Interviewer: The target is a DUF493 domain-containing protein from Gammaproteobacteria: MCAQEKPIIKFPCDYPIKVIGDATPEFSEHVESVMNRQVGVRKYRKLSEKLSKNNTWVASTFIIKATSEEQVMTLSNCLKDDKCVKMVI

The starting binder is a nanobody, numbered sequentially along its chain: QVQLVESGGGLVQPGGSLRLSCVASGFTDNGYSTNWFRQAPGKEREFVAGVTGDGSRKYYADSVKGRFTVSRDDAKNTVYLQMNSLKPEDTGVYYCKRPDDELGGPLWGQGTQVTVSS

Predicted complex (target, then binder):
């Protein structure tokens, strides 16, 4: 079977999201602004952060207190809405 | 609203040290980066150093790596820039910057003068 399966998600829940982009202050400002505006400063935390082999990209993993699939989709779109962000998982 | 006030500038000889402070006042969440910029006469404002809102990452311009250190003390709502081994090329007005999502743009302090001269 080649199909990708998505888990059944019941909201509200703790939802992991990974944001990958440039290892620059502009990336950090953008991600903070989106997360603070869309989720709220006290409704998420950073679990981990990893730099690429050449320190040009960073991957930041957050856990958010998500209230709906729509919130998660909107958050992902807002995060992607800058060229400093390469991928949101 | 939030105000940023820089302090700690002054006149120093080459090789000397200064510590700048950026104090945020008002009702501000600590979830935002604070970045230091400087502007020499006749030049554009340039990035110097910064620290993320949670303190997990620090950034430095190549020209200051190994000489400058940025840090934050959230209890005092203050970000510091420790400047060591100062050179005449470090002369300029130093500004701190934070995002201000309520106003839709960045918040800048008024700046503090750093002069490195023999």
């Amino acid at each position: 079977m080649c199909a990708q399966e998505k888990p059944i998600i019941k909201f509200p829940c703790d939802y992991p999201i990974k944001v990958i982009g440039d290892a620059t202050p502009e990336f950090s400002e953008h991600v903070e602004s989106v997360m603070n505006r869309q989720v709220g400063v006290r409704k998420y935390r950073k679990l981990s952060e990893k730099l690429s082999k050449n320190n040009t990209w960073v991957a930041s993993t957050f856990i958010i207190k998500a209230t709906s699939e729509e919130q998660v989709m909107t958050l992902s779109n807002c995060l992607k809405d800058d060229k400093c962000v390469k991928m949101v998982i | 609203q939030v105000q940023l006030v820089e302090s700690g500038g002054g006149l120093v000889q080459p090789g000397g040290s200064l510590r700048l402070s950026c104090v945020a006042s008002g009702f501000t969440d600590n979830g935002y980066s604070t970045n230091w910029f400087r502007q020499a006469p006749g030049k554009e404002r340039e990035f110097v150093a910064g620290v993320t809102g949670d303190g997990s990452r620090k950034y430095y311009a190549d020209s200051v790596k190994g000489r400058f250190t940025v840090s934050r003390d959230d209890a005092k709502n203050t970000v510091y820039l420790q400047m060591n081994s100062l050179k005449p090329e470090d002369t300029g007005v130093y500004y701190c910057k934070r995002p201000d999502d309520e106003l839709g743009g960045p918040l800048w302090g008024q700046g503090t003068q750093v002069t490195v001269s023999s």

Where do they meet?

Designer: Mainly on a helical stretch of the target, including P25, S28, E29, E32, S33 and N36, flanked by loop residues A23, T24 and V41 and strand residues K46, E49 and L51. All three binder CDRs take part. Every structure and binding effect here is computed, not measured.

Interviewer: With the starting design as the baseline, what does N30K+T52N do?

Designer: Predicted affinity decreases. In CDR1, the binder's N30 has no stable contact, and lysine only grazes target V41. In CDR2, asparagine, like T52, skims target S28 and E32, and now K46 too. Binder Y59 also loses its packing against target A23. Neither mutation can be blamed alone.

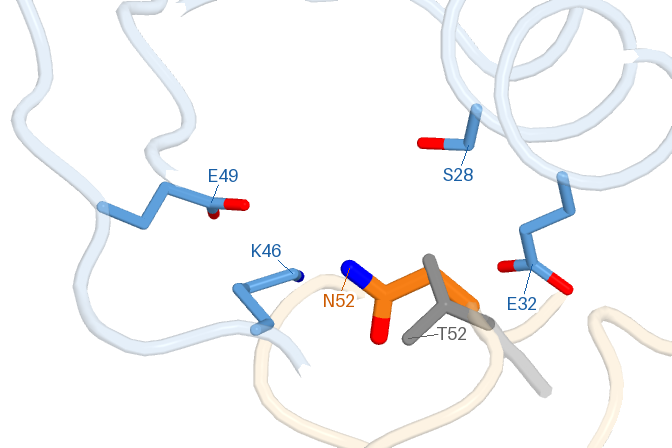
T52N near target S28, E32, K46 and E49, with the old side chain gray, the new one orange and target residues blue. These views use one predicted model apiece and draw its polar contacts as dashes; only those that persist from model to model count as bonds in the text.

Interviewer: What about Y32K?

Designer: It is predicted to weaken binding greatly. This CDR1 tyrosine rests against target N36, and with lysine no reliable complex emerges. A flexible, charged chain probably cannot replace the ring's broad surface.

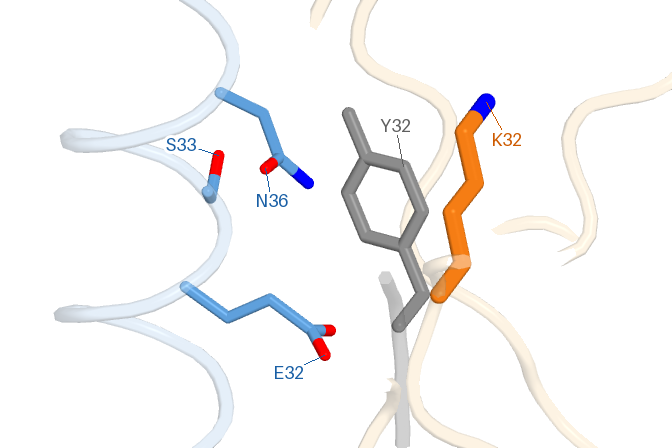
Y32K beside target E32, S33 and N36.

Interviewer: And D29E+P99R?

Designer: Predicted affinity increases, so this becomes the baseline. Binder position 29 in CDR1 still packs against target V41, and position 99 in CDR3 against target E29. Arginine plausibly suits that acidic neighbor, though the mutations arrive together. The gain comes even as binder D54 loses its salt bridge to target K46, and binder R57 its packing on target E49.

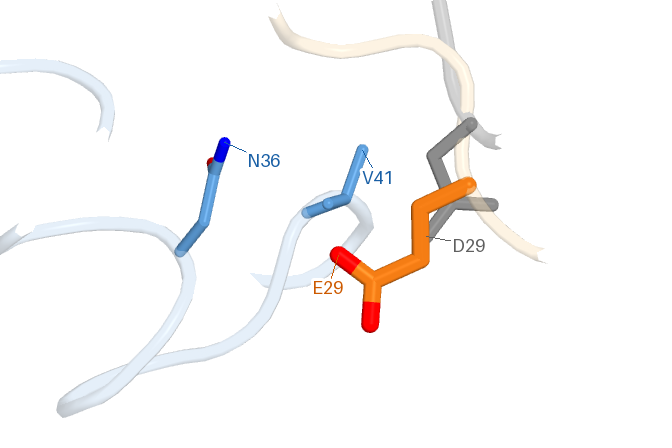
D29E with target N36 and V41.

Interviewer: How does T34V+P106D fare?

Designer: The pair is predicted to improve binding and joins the baseline. Neither position, in CDR1 and CDR3 respectively, holds a contact with the target before or after, so contacts don't explain the gain.

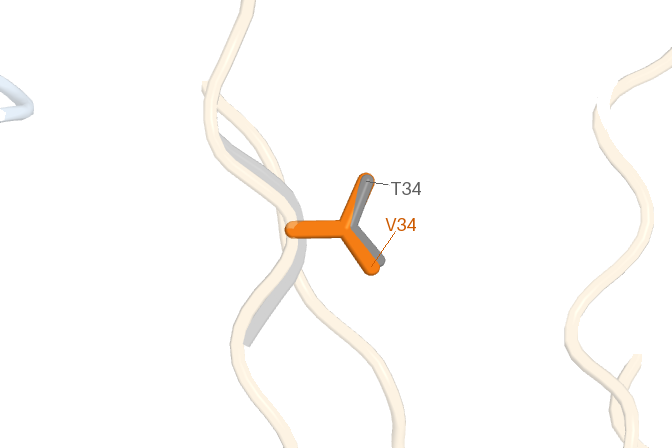
T34V, with no target residue close enough to draw.

Interviewer: What happens with G53R+D54P in CDR2?

Designer: Predicted affinity is much lower. The backbone of binder G53 hydrogen-bonds to target E32; arginine loses that bond and hardly reaches the glutamate, despite its opposite charge. Position 54 only brushes target K46 either way. Binder Y32 gains packing on target E32 and S33, but binder S56 loses its hydrogen bond to K46, and binder D101 its packing on S33. The pair may distort the loop.

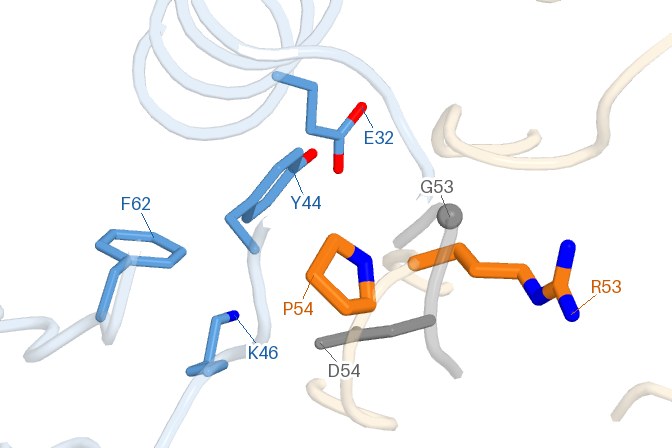
G53R+D54P near target E32, Y44, K46 and F62.

Interviewer: What does the reversion R99P do?

Designer: It is predicted to impair binding. Both residues pack against target E29, but with proline, binder D106 sits near that glutamate, like charge against like. This supports a contribution from arginine itself, perhaps by offsetting negative charge, and R99 stays.

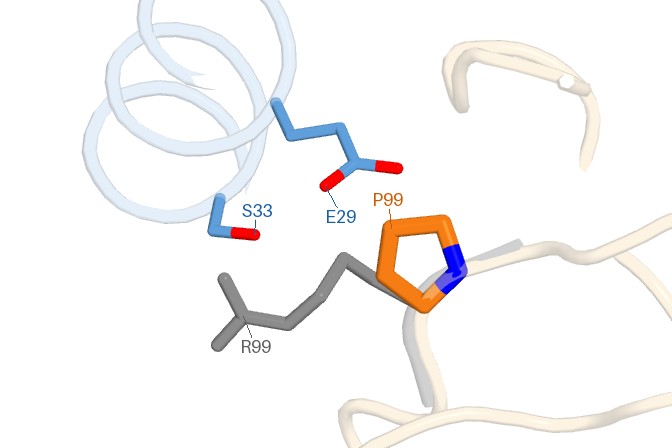
R99P beside target E29 and S33.

Interviewer: And S56R?

Designer: Predicted affinity decreases sharply. The CDR2 serine hydrogen-bonds to target K46, whereas arginine finds no lasting partner and the binder shifts. A long, positive side chain is probably a poor neighbor for that lysine.

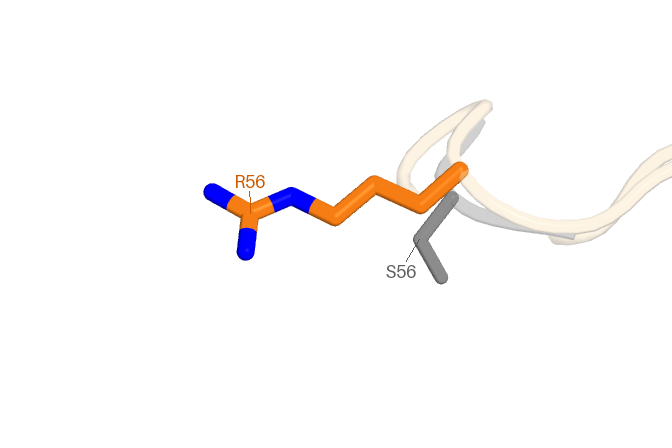
S56R, with the old binder laid onto the new pose and no target residue close enough to draw.

Interviewer: What about G53P?

Designer: This is predicted to weaken binding severely. The backbone hydrogen bond to target E32 disappears and the binder docks differently. Proline has no amide hydrogen to donate and restricts the backbone, either of which could explain it.

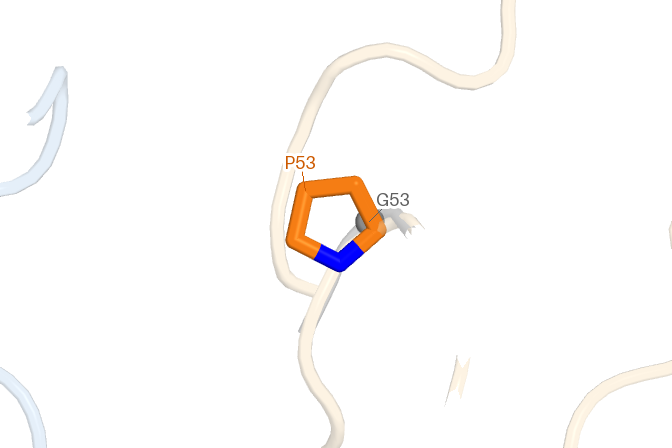
G53P, with the old binder laid onto the new pose and no target residue near enough to show.

Interviewer: How does Y59Q compare?

Designer: Predicted affinity is essentially unchanged, and the baseline keeps tyrosine. In CDR2, Y59 lies against target A23, T24, P25 and S28, hydrogen-bonding to S28 and the T24 backbone. Glutamine retains only the packing on T24 and P25. Elsewhere, binder R57 leaves target L51, while binder E29 gains a salt bridge to target R42, which may compensate.

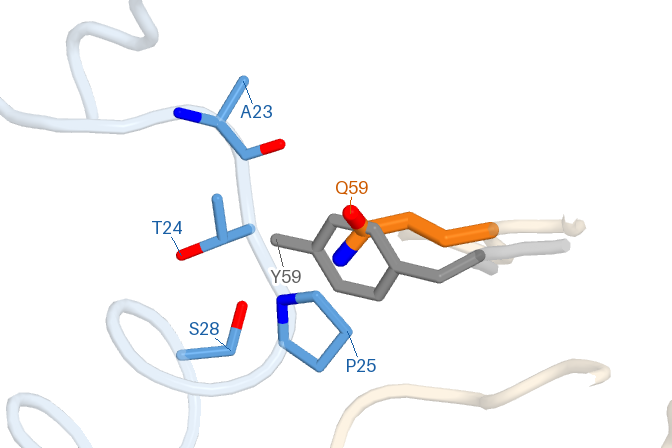
Y59Q against target A23, T24, P25 and S28.

Interviewer: And Y32H+R99H?

Designer: Predicted affinity is far lower. The baseline packs Y32 on target N36 and R99 on target E29, while the variant has no dependable placement. Histidine is smaller than tyrosine and mostly uncharged, so either swap could be responsible.

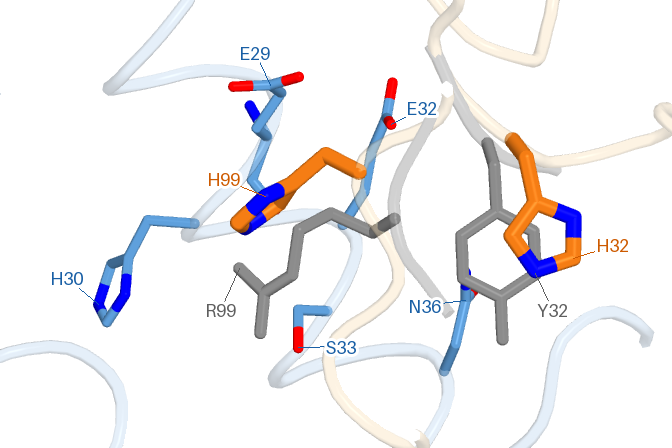
Y32H+R99H laid onto the earlier design's pose, near target E29, H30, E32, S33 and N36.

Interviewer: What does Y59E do?

Designer: It is predicted to impair binding heavily. The tyrosine's contacts around target T24, P25 and S28 give way to no credible complex. Since similarly sized glutamine is tolerated, the likely problem is negative charge, partly buried on an already acidic face.

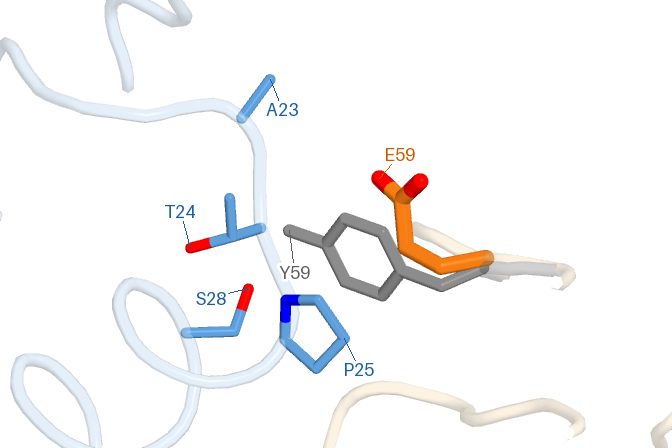
Y59E laid onto the earlier design's pose, beside target A23, T24, P25 and S28.

Interviewer: What about G31H+Y32S in CDR1?

Designer: Predicted affinity decreases. Histidine packs on target V41 but gives up the glycine's backbone hydrogen bond to target N36. Serine, unlike tyrosine, merely skims N36 and target E32. Binder D101 also loses its hydrogen bond and packing with target S33. The new contact apparently cannot repay these losses.

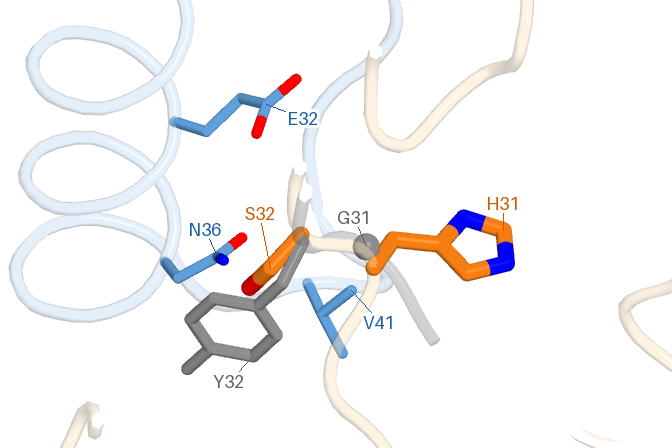
G31H+Y32S near target E32, N36 and V41.

Interviewer: And L103R?

Designer: It is predicted to strengthen binding and enters the baseline. Neither side chain at this CDR3 position has a steady target contact. Longer-range attraction to the acidic helix is possible, but the contacts offer no explanation.

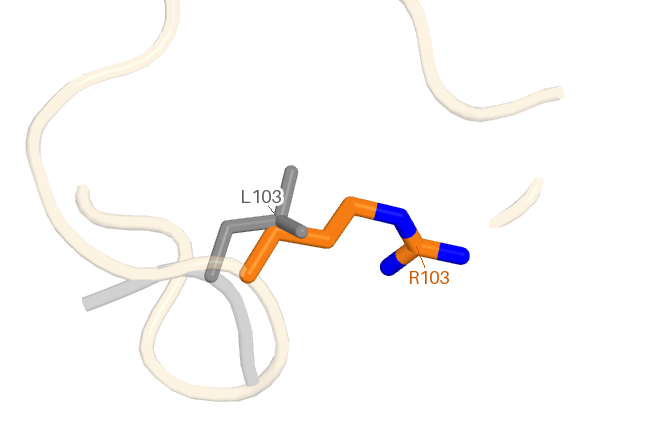
L103R, with no target residue within drawing range.

Interviewer: How does N30Y+R99S fare?

Designer: Predicted affinity drops a long way. Binder R99 in this baseline both packs on target E29 and hydrogen-bonds to target S33; serine keeps just a faint touch on E29. Tyrosine packs on target V41 and R42, where N30 only grazes V41, but binder E29 comes off V41 and binder Y32 off target N36. Either mutation could contribute.

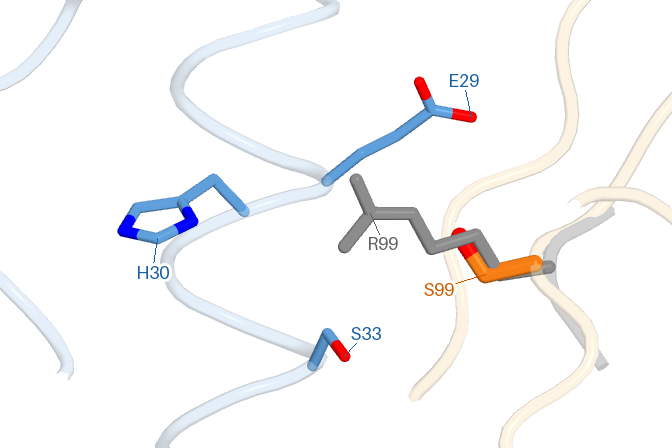
R99S beside target E29, H30 and S33.

Interviewer: And T52N+R99S?

Designer: Predicted affinity is again much lower, and no trustworthy complex forms. The baseline's T52 only brushes target S28 and E32, so losing arginine's hold on target E29 and S33 is a tempting explanation. However, T52N also appears in an earlier pair with lower predicted affinity, and neither mutation is isolated.

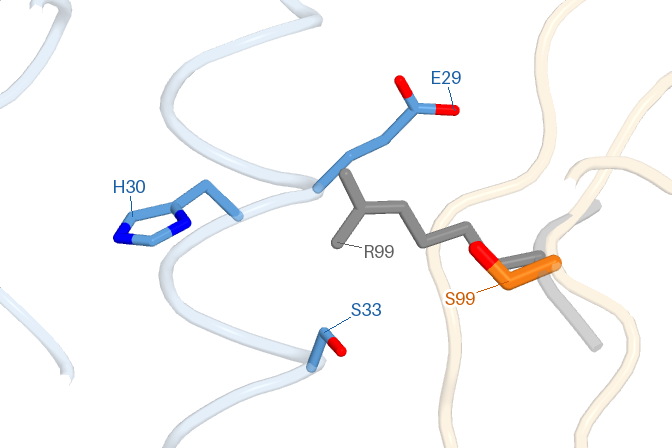
R99S laid onto the earlier design's pose, near target E29, H30 and S33.

Interviewer: What happens with R99W?

Designer: It is predicted to weaken binding drastically, leaving the binder's placement uncertain. Size alone evidently cannot replace arginine's contacts with target E29 and S33. Tryptophan is rigid and neutral, and may fit this polar spot poorly.

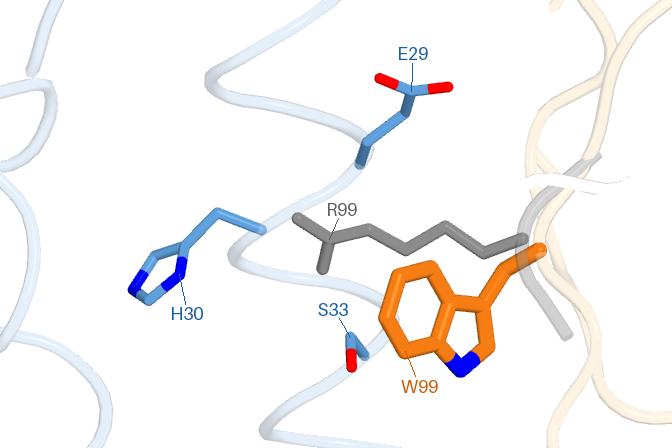
R99W laid onto the earlier design's pose, with target E29, H30 and S33.

Interviewer: What about G53L+Y59F?

Designer: Predicted affinity decreases steeply. Leucine keeps the backbone hydrogen bond to target E32 and adds packing there. Phenylalanine, lacking the hydroxyl, loses both of tyrosine's hydrogen bonds and packs only on target T24 and P25. Binder R57 moves from target L51 to E49. Glutamine loses the same contacts at position 59 without a penalty, so leucine's bulk is suspect, though the pair doesn't settle it.

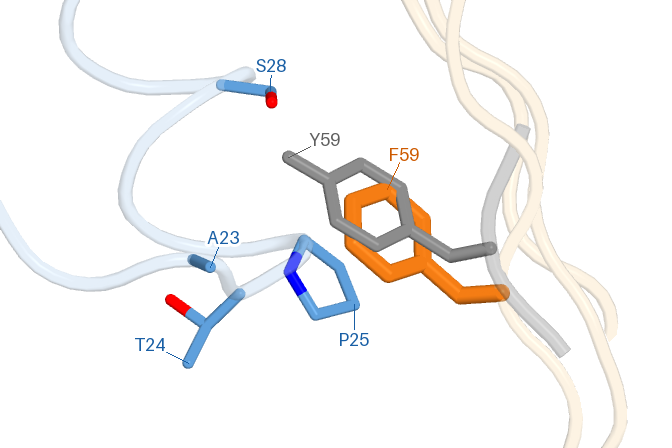
Y59F against target A23, T24, P25 and S28.

Interviewer: Which design is best overall?

Designer: The one carrying D29E+T34V+P99R+L103R+P106D. Its predicted affinity is far higher than the starting design's, and its interface is modelled with confidence.

Its sequence is: QVQLVESGGGLVQPGGSLRLSCVASGFTENGYSVNWFRQAPGKEREFVAGVTGDGSRKYYADSVKGRFTVSRDDAKNTVYLQMNSLKPEDTGVYYCKRRDDERGGDLWGQGTQVTVSS

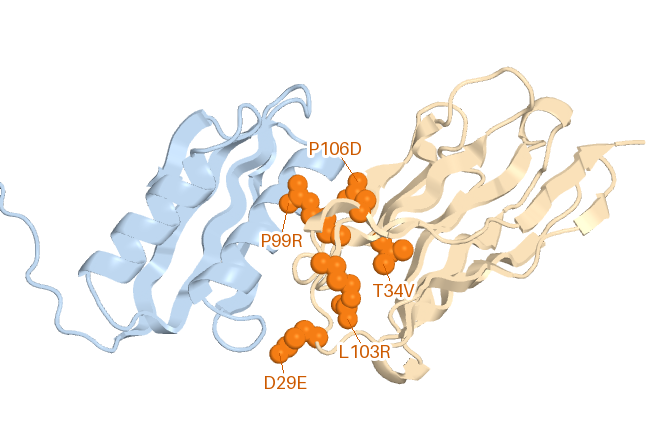
The whole final complex, with the target pale blue, the binder pale orange and side chains that differ from the start as orange spheres.

Interviewer: What does this target want from a binder?

Designer: The predictions favor positive and hydrogen-bonding groups facing its acidic helix. Target E29 takes a salt bridge from binder K97, a hydrogen bond from binder N35 and packing from binder R99, which joins D101 in bonding to target S33. Target E32 bonds to binder S33 and the G53 backbone. Of these binder positions, only 53 and 99 are varied, and they favor glycine and arginine respectively.

Around that center, the models favor binder G31 and the Y32 ring against target N36, and a small polar S56 facing target K46. Binder F47 and Y59 cover target P25, with neutral glutamine tolerated at 59, while binder R57 pairs with target E49. The gains from T34V+P106D and L103R suggest that residues outside direct contact matter too.

The predictions argue against proline at binder position 53, and less certainly bulk there, along with lysine at 32, arginine at 56, glutamate at 59 and the neutral replacements tried for R99.